Engineer: The target is an ABM domain-containing protein from Streptomyces, and the binder is an antibody Fv, numbered sequentially along each chain.

Target sequence: MPLPETNDAGRGSVMFVNRFTLSGSAEDFEAAFAGTAEFLCRRPGFRWHTLLVPAETGHRAAGTRPQYVNVAVWDDEASFRAALAHPNFPAHAAALRALSTSEPALYRHRQVRVAPDVPAPSGPGGWSV

Starting design: VH: QVQLQESGPGLVKPSETLSLTCTVSGFLSVLDSYHWVRQAPGKGLEWLGVIYSTGSTVYNTPFTSRLTISVDTSKNQFSLKLSSVTAADTAVYYCARLDYSYFDHWGQGTLVTVSS VL: EIVLTQSPDFQSVTPKEKVTITCRASQSIEKILHWYQQKPDQSPKLLIKHATTLESGIPSRFSGSGSGTDFTLTINSLEAEDAATYYCQQSKSQLLTFGQGTKLEIK

Computed backbone of the complex, before any changes:
């Protein structure tokens, strides 16, 4: 299958990865994050996101704070920057900052592979990236 | 807290290149953007351009042929080069940080005079 | 390019007066309009963000209003320390612009 990097949907698109270390409860964080995600998914250029937790179960380290990772894909860096500049975004950012610290980073795609039997990208949910 | 400080020569000869550096205390975040703004004596604020920690830039239209902004994330610095200067480029140059859409931190500014 | 036109360019005002400064955008910028105060030999200082939200630490005599293309900064009961130049700024576009400035002097 031709690599999706020849698919123009991947050229110029950016992947935002933000790692959160919680200082508040997981329940409160997920509620605040859901509100933020609902706002952002309506911004021009948003493609998809997923909020991740560690897949390992049973791990309990004393004093270790829970970590979440958000992965979001935008049409381009300009769309990402415009979403952050929206007048309603600061309240969402503040809600998350009250409950966590974060390590944001922005990436460009270098290589993308999709299994041959996965439908062509008609939506982000069809890919396991 | 975030602090910004401009540095560079205060005097530049006509036709030469104006070169300034802004040092940012703390970490250059991908969520913030870093800007150059200037102000000619007795005049208003003029936005020159922006750089992100990714190295992406946007320049104000009159400056697209003369302006280069660059970033060194390892040094927490971003820089301005403005080529082919004239007396019209005499100004106080500010570096500033944009918090989402508004400037929340400014350097103290540095006067650059273009004179022979 | 989004042009911001402030009015007036200059105003001499008496202490305790209400002062109104306008900023008109050449196209809709929604509420992505911010106000700054600049005193002589100082860097600009943020007063109002997103047209109406007062920045922390700014006296309540300052307020902002407007949306779309017409914006107003109001100083209710001017104090001597408010003598400064005031700028509006938009970031709806990636090409940021400032208004030309409004200078206030105290009589």
């Amino acid at each position: 299958m031709p690599l999706p990097e020849t698919n123009d949907a991947g050229r110029g698109s950016v992947m935002f990865v933000n790692r959160f270390t919680l200082s508040g409860s997981a329940e409160d964080f997920e509620a605040a994050f859901a509100g933020t995600a609902e706002f952002l998914c309506r911004r021009p250029g948003f493609r998809w996101h997923t909020l991740l937790v560690p897949a390992e179960t049973g791990h309990r380290a004393a004093g270790t704070r829970p970590q979440y990772v958000n992965v979001a894909v935008w049409d381009d860096e300009a769309s990402f920057r415009a979403a952050l500049a929206h007048p309603n975004f600061p309240a969402h950012a503040a809600a998350l900052r009250a409950l966590s610290t974060s390590e944001p980073a922005l990436y460009r795609h270098r290589q993308v592979r999709v299994a041959p039997d996965v439908p062509a990208p008609s939506g982000p949910g069809g890919w396991s990236v | 807290q975030v602090q910004l400080q401009e540095s560079g020569p205060g005097l530049v000869k006509p036709s030469e290149t104006l070169s300034l550096t802004c040092t940012v205390s703390g970490f250059l975040s991908v969520l913030d953007s870093y800007h150059w703004v200037r102000q000619a004596p007795g005049k208003g604020l003029e936005w020159l351009g922006v750089i992100y920690s990714t190295g992406s830039t946007v320049y104000n239209t009159p400056f697209t042929s003369r302006l280069t902004i660059s970033v060194d994330t390892s040094k927490n610095q971003f820089s301005l080069k403005l080529s082919s200067v004239t007396a019209a480029d005499t100004a106080v140059y500010y570096c500033a940080r944009l918090d989402y859409s508004y400037f929340d931190h400014w350097g103290q500014g540095t006067l650059v005079t273009v004179s022979s | 390019e989004i042009v911001l036109t402030q009015s007036p360019d200059f105003q001499s005002v008496t202490p305790k007066e209400k002062v109104t400064i306008t900023c008109r955008a050449s196209q809709s910028i929604e509420k992505i309009l911010h106000w700054y105060q600049q005193k002589p030999d100082q860097s600009p200082k943020l007063l109002i963000k997103h047209a109406t939200t007062l920045e922390s630490g700014i006296p309540s005599r300052f307020s902002g209003s407007g949306s779309g293309t017409d914006f107003t900064l109001t100083i209710n009961s001017l104090e001597a320390e408010d003598a400064a130049t005031y700028y509006c700024q938009q970031s709806k576009s990636q090409l940021l612009t400032f208004g030309q400035g409004t200078k206030l002097e105290i009589k």

Where does the antibody sit?

Analyst: It covers a helical stretch of the target, from Glu77 to Arg97, and a strand surface formed by Phe16, Pro104, Ala105 and Leu106. The heavy chain makes most of the contacts, while the light chain meets target Pro87 and Pro90. All the structures and outcomes here are computational predictions, not measurements.

Engineer: What happens with heavy D32Y and S101P together?

Analyst: Computed binding goes down sharply. In the start, heavy Asp32 grazes target Arg81 and heavy Ser101 rests on target Ala85. The variant has no reliable pose, so its contacts are unknown. Tyrosine may crowd its surroundings, or proline may distort CDR-H3. The start remains the template, the best design so far.

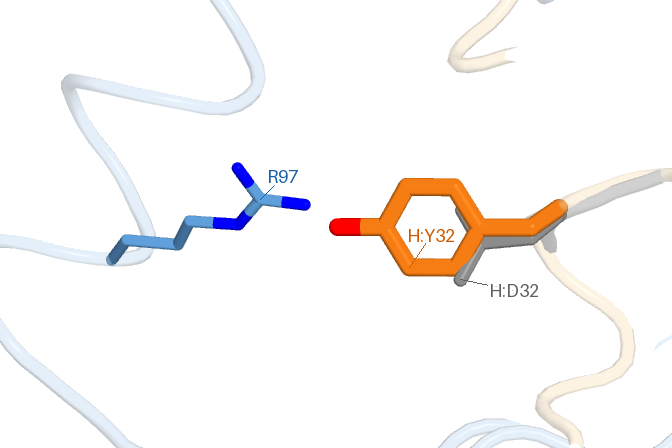
Heavy D32Y is overlaid on the template's pose near target Arg97, with the old side chain gray, the new one orange and the target blue. Dashes in these pictures mark polar contacts in a single prediction; a bond that most other predictions lack is treated as absent in the text.

Engineer: And heavy S53V with light L33F?

Analyst: That design ranks higher and becomes the template. Neither position touches the target steadily, before or after, but heavy Thr54 gains packing against target Glu77. The larger, nonpolar side chains may help settle the loops, though neither replacement can be credited alone.

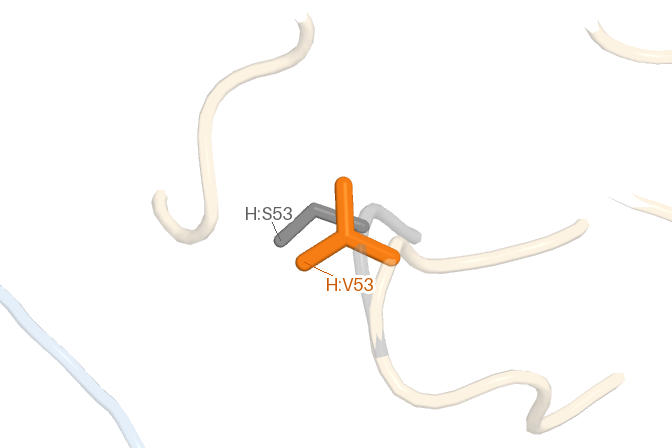
Heavy S53V is shown with no target residue near enough to draw.

Engineer: What does heavy T54R do?

Analyst: The calculation strongly disfavors it. Heavy Thr54, in CDR-H2, hydrogen-bonds to target Glu77 and packs against it. With arginine, the antibody cannot be placed confidently. Arginine can pair with glutamate, but here it is probably too long, and target Arg81 and Arg108 may repel it.

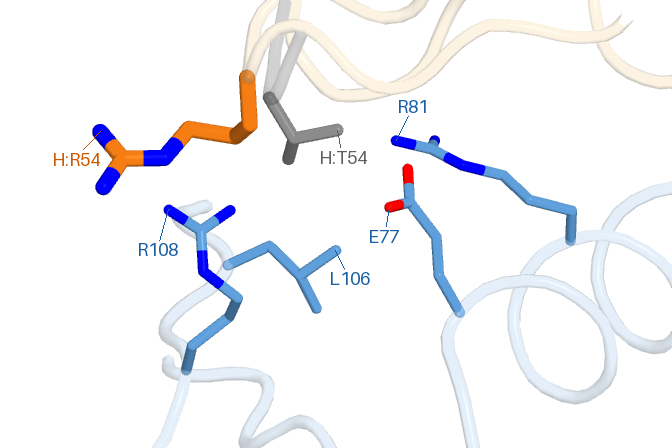
Heavy T54R is laid onto the template's pose beside target Glu77, Arg81, Leu106 and Arg108.

Engineer: How about heavy Y52K with Y100F?

Analyst: It scores below the template. Heavy Lys52 still lies against target Arg81, as the tyrosine does, but brings a like charge, and heavy Ser56 loses its hydrogen bond to target Glu77. Heavy Phe100 keeps the ring's contacts with target Phe89 and Pro90 and adds Ala93. The lysine seems the likelier cause, but this pair cannot establish that.

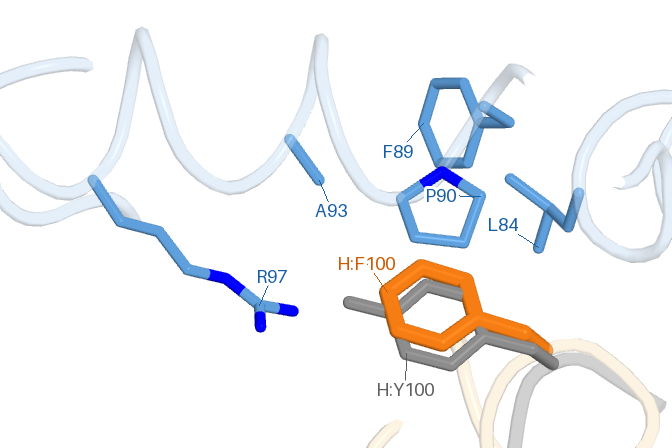
Heavy Y100F appears with target Leu84, Phe89, Pro90, Ala93 and Arg97.

Engineer: And heavy Y100K alone?

Analyst: Computed binding goes down. Heavy Tyr100, in CDR-H3, lies on target Phe89 and Pro90, whereas lysine touches Leu84 and Phe89. A flexible, charged chain presumably covers this nonpolar patch less well than a ring, especially with target Arg97 nearby.

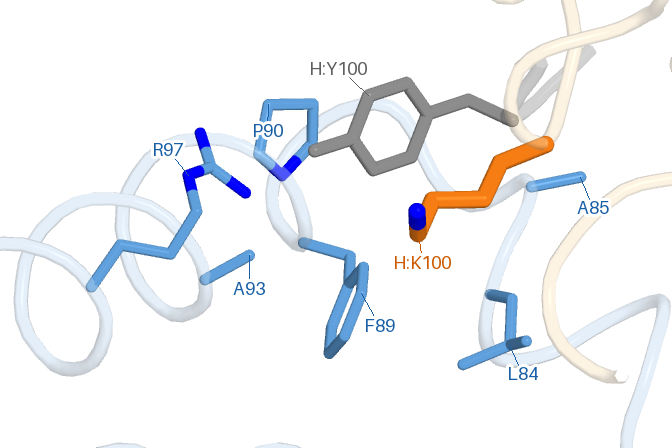
Heavy Y100K is shown among target Leu84, Phe89, Pro90 and Arg97.

Engineer: What if heavy Y52K comes with S101I?

Analyst: The design ranks far worse. The template sets heavy Tyr52 on target Arg81 and heavy Ser101 on target Ala85, but the variant has no dependable pose. Charge repulsion at the first site and crowding at the second are both plausible.

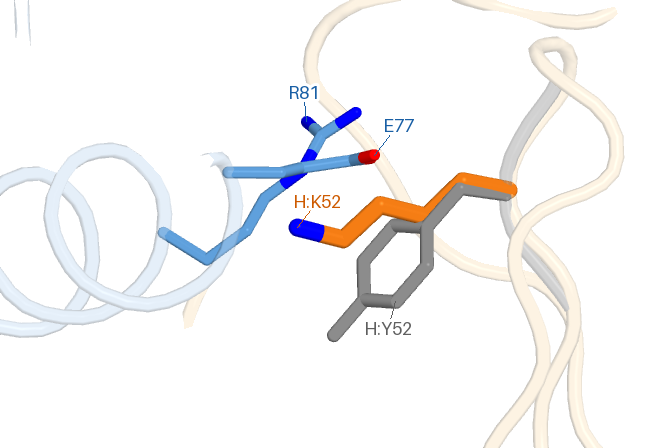
Heavy Y52K is overlaid on the template's pose near target Glu77 and Arg81.

Engineer: How does heavy L31M fare?

Analyst: Computed binding goes up, and the replacement joins the template. Heavy Leu31, in CDR-H1, touches target Phe16 and Pro104. Methionine keeps both and also reaches target Leu84. Its longer, unbranched side chain seems to fill the hydrophobic space between strand and helix more fully.

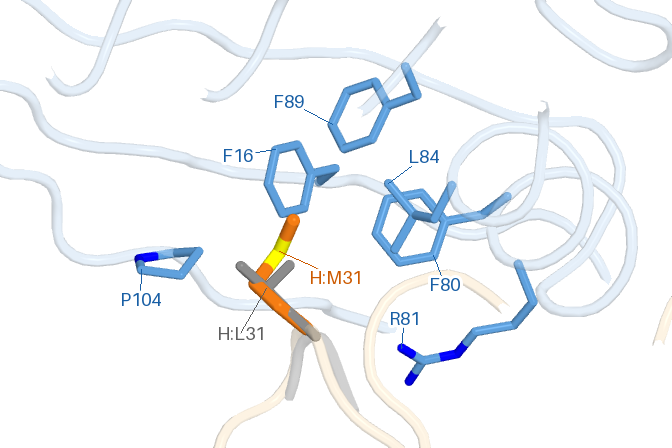
Heavy L31M appears with target Phe16, Phe80, Leu84, Phe89 and Pro104.

Engineer: What about heavy V30I with M31L?

Analyst: That ranks lower. Heavy Ile30 keeps valine's backbone hydrogen bond to target Arg81 and its packing on Pro104 and Leu106, but loses Ala105. Heavy Leu31 gives up target Leu84, and heavy Thr54 loses target Leu106. Given the previous design, removing the methionine probably explains at least part of the drop.

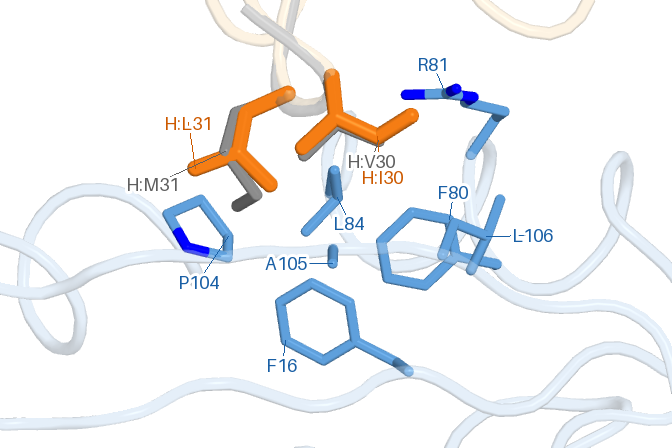
Heavy V30I and M31L are shown with target Phe16, Arg81, Leu84, Pro104, Ala105 and Leu106.

Engineer: What does light I32A do?

Analyst: It is disfavored by the calculation. Light Ile32, in CDR-L1, presses against target Pro87, which alanine hardly reaches. The heavy chain's contacts shift too: Tyr100 trades target Pro90 for Leu84, Ser101 loses target Ala85, and Thr54 loses target Leu106. The isoleucine's bulk may help hold the whole antibody in position.

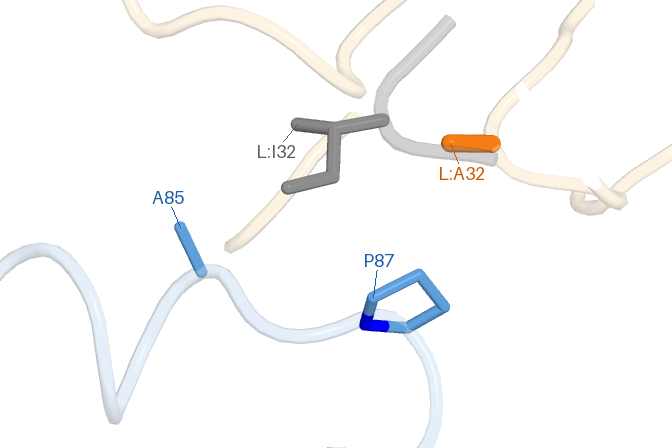
Light I32A is drawn beside target Ala85 and Pro87.

Engineer: And heavy V30L with Y100K?

Analyst: It scores far below the template. There, heavy Val30 covers target Pro104, Ala105 and Leu106, while heavy Tyr100 contacts target Phe89, Pro90 and Ala93 and hydrogen-bonds to Arg97. The variant's pose is too uncertain to read. Lysine alone is already disfavored on an earlier template, and leucine's different shape may add a poor fit against the strand.

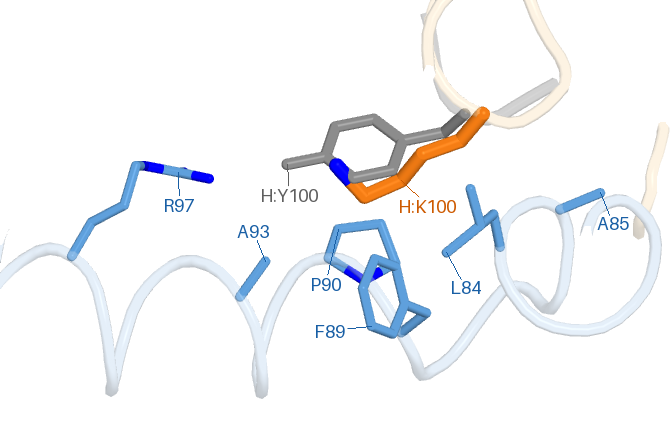
Heavy Y100K is laid onto the template's pose near target Phe89, Pro90, Ala93 and Arg97.

Engineer: How about heavy V30I with T54S?

Analyst: Computed binding is about level, so the template stays. This time heavy Ile30 keeps all of valine's contacts. Heavy Ser54 retains the hydrogen bond to target Glu77, but loses threonine's packing on Glu77 and Leu106 and its backbone hydrogen bond to Arg108. That suggests the hydroxyl matters more than the methyl group.

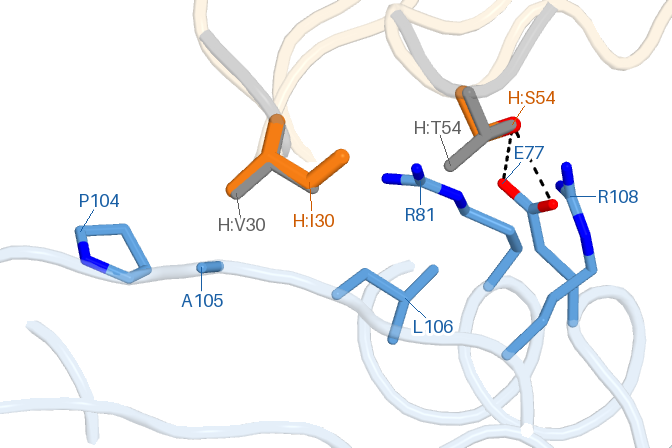
Heavy V30I and T54S appear with target Glu77, Arg81, Pro104, Ala105, Leu106 and Arg108.

Engineer: What happens with heavy Y52R?

Analyst: The design ranks worse. Like the tyrosine, heavy Arg52 packs against target Arg81, but now positive charges sit close together. Repulsion is the likely cost, which also fits both designs with lysine here.

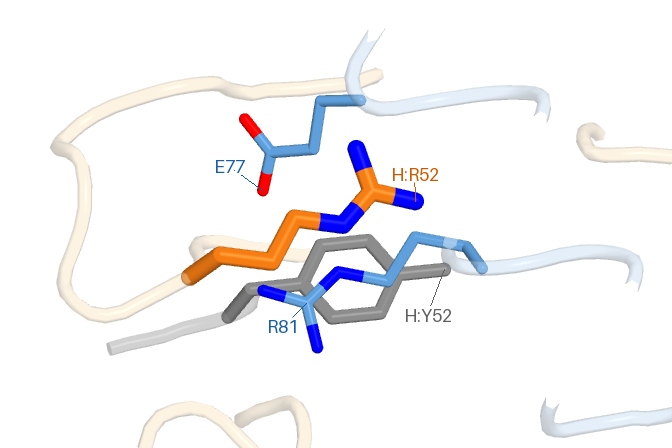
Heavy Y52R is shown beside target Glu77 and Arg81.

Engineer: And heavy D99E with light I29V?

Analyst: The calculation favors this pair, and both enter the template. One lengthens an acidic side chain in CDR-H3, and the other trims a nonpolar one in CDR-L1. Neither position has a consistent target contact in either design, so the contacts do not explain the gain.

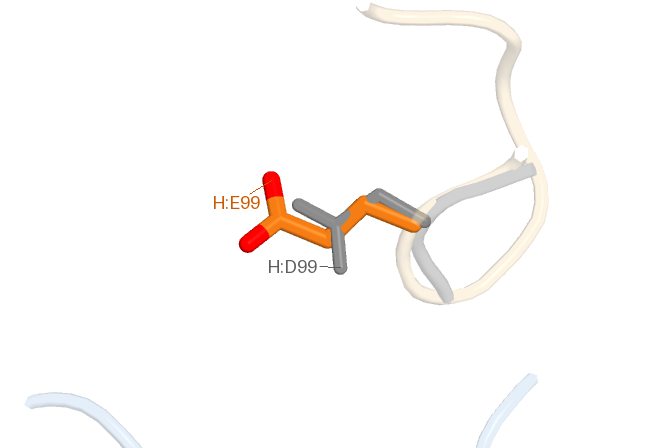
Heavy D99E is shown with no target residue within drawing range.

Engineer: What about heavy T54S with light K31G?

Analyst: The ranking is essentially unchanged, and neither is carried forward. Heavy Ser54 again keeps the hydrogen bond to target Glu77 without threonine's packing. Light Lys31 leans on target Pro87, which glycine only brushes. Both packing contacts appear to matter little, unless the replacements offset each other.

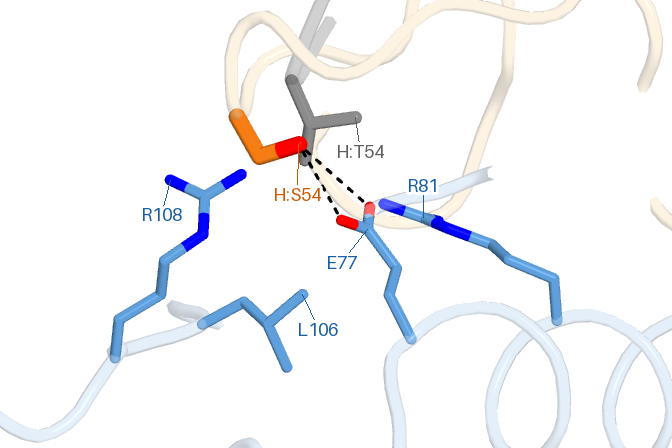
Heavy T54S is drawn with target Glu77, Arg81, Leu106 and Arg108.

Engineer: How do heavy M31R and Y52V fare together?

Analyst: Computed binding falls steeply. In the template, heavy Met31 nestles among target Phe16, Leu84, Phe89 and Pro104, and heavy Tyr52 lies along target Arg81. No trustworthy pose emerges for the variant. Arginine would probably bury a charge in a hydrophobic pocket, and valine may be too short to replace the ring, but their effects cannot be separated.

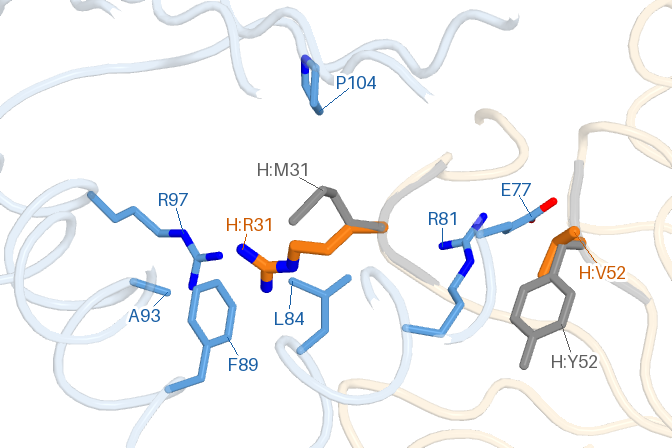
Heavy M31R and Y52V are overlaid on the template's pose near target Arg81, Leu84, Phe89 and Pro104.

Engineer: Which design ranks highest overall?

Analyst: The one carrying heavy L31M, S53V and D99E with light I29V and L33F. It scores far above the start, and its interface is predicted with confidence.

Its sequence: VH: QVQLQESGPGLVKPSETLSLTCTVSGFLSVMDSYHWVRQAPGKGLEWLGVIYVTGSTVYNTPFTSRLTISVDTSKNQFSLKLSSVTAADTAVYYCARLEYSYFDHWGQGTLVTVSS VL: EIVLTQSPDFQSVTPKEKVTITCRASQSVEKIFHWYQQKPDQSPKLLIKHATTLESGIPSRFSGSGSGTDFTLTINSLEAEDAATYYCQQSKSQLLTFGQGTKLEIK

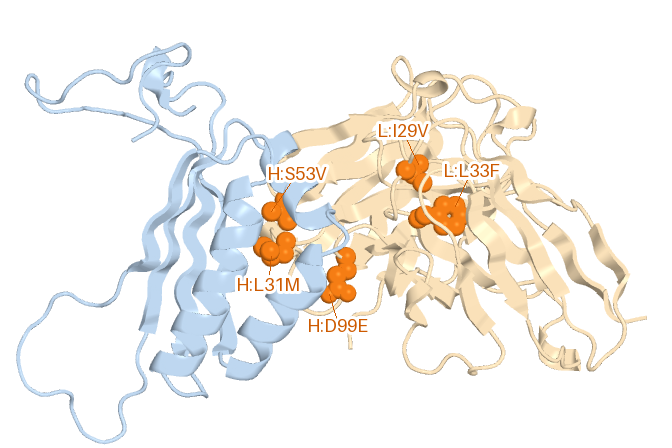
The whole final complex shows the target in pale blue and the binder in pale orange, with side chains that differ from the start as orange spheres.

Engineer: What does this target want from a binder?

Analyst: The predictions favor nonpolar side chains on its hydrophobic surfaces. Heavy Met31 suits the pocket around target Phe16 and Leu84. Heavy Val30, or apparently isoleucine, covers target Pro104 to Leu106 while its backbone hydrogen-bonds to Arg81. Heavy Tyr100 lays a ring on target Phe89 and Pro90, and light Ile32 supplies bulk against target Pro87.

At the polar edge, they favor the uncharged ring of heavy Tyr52 beside target Arg81, and a small hydroxyl side chain at heavy position 54, which joins heavy Ser56 in hydrogen-bonding to target Glu77. Replacements outside the contact surface can also raise computed binding.

They disfavor positive charge at heavy positions 52, 54 and 100, and shrinking light Ile32 to alanine. Arginine at heavy 31 and proline or isoleucine at heavy 101 also look risky, though these appear only alongside other replacements.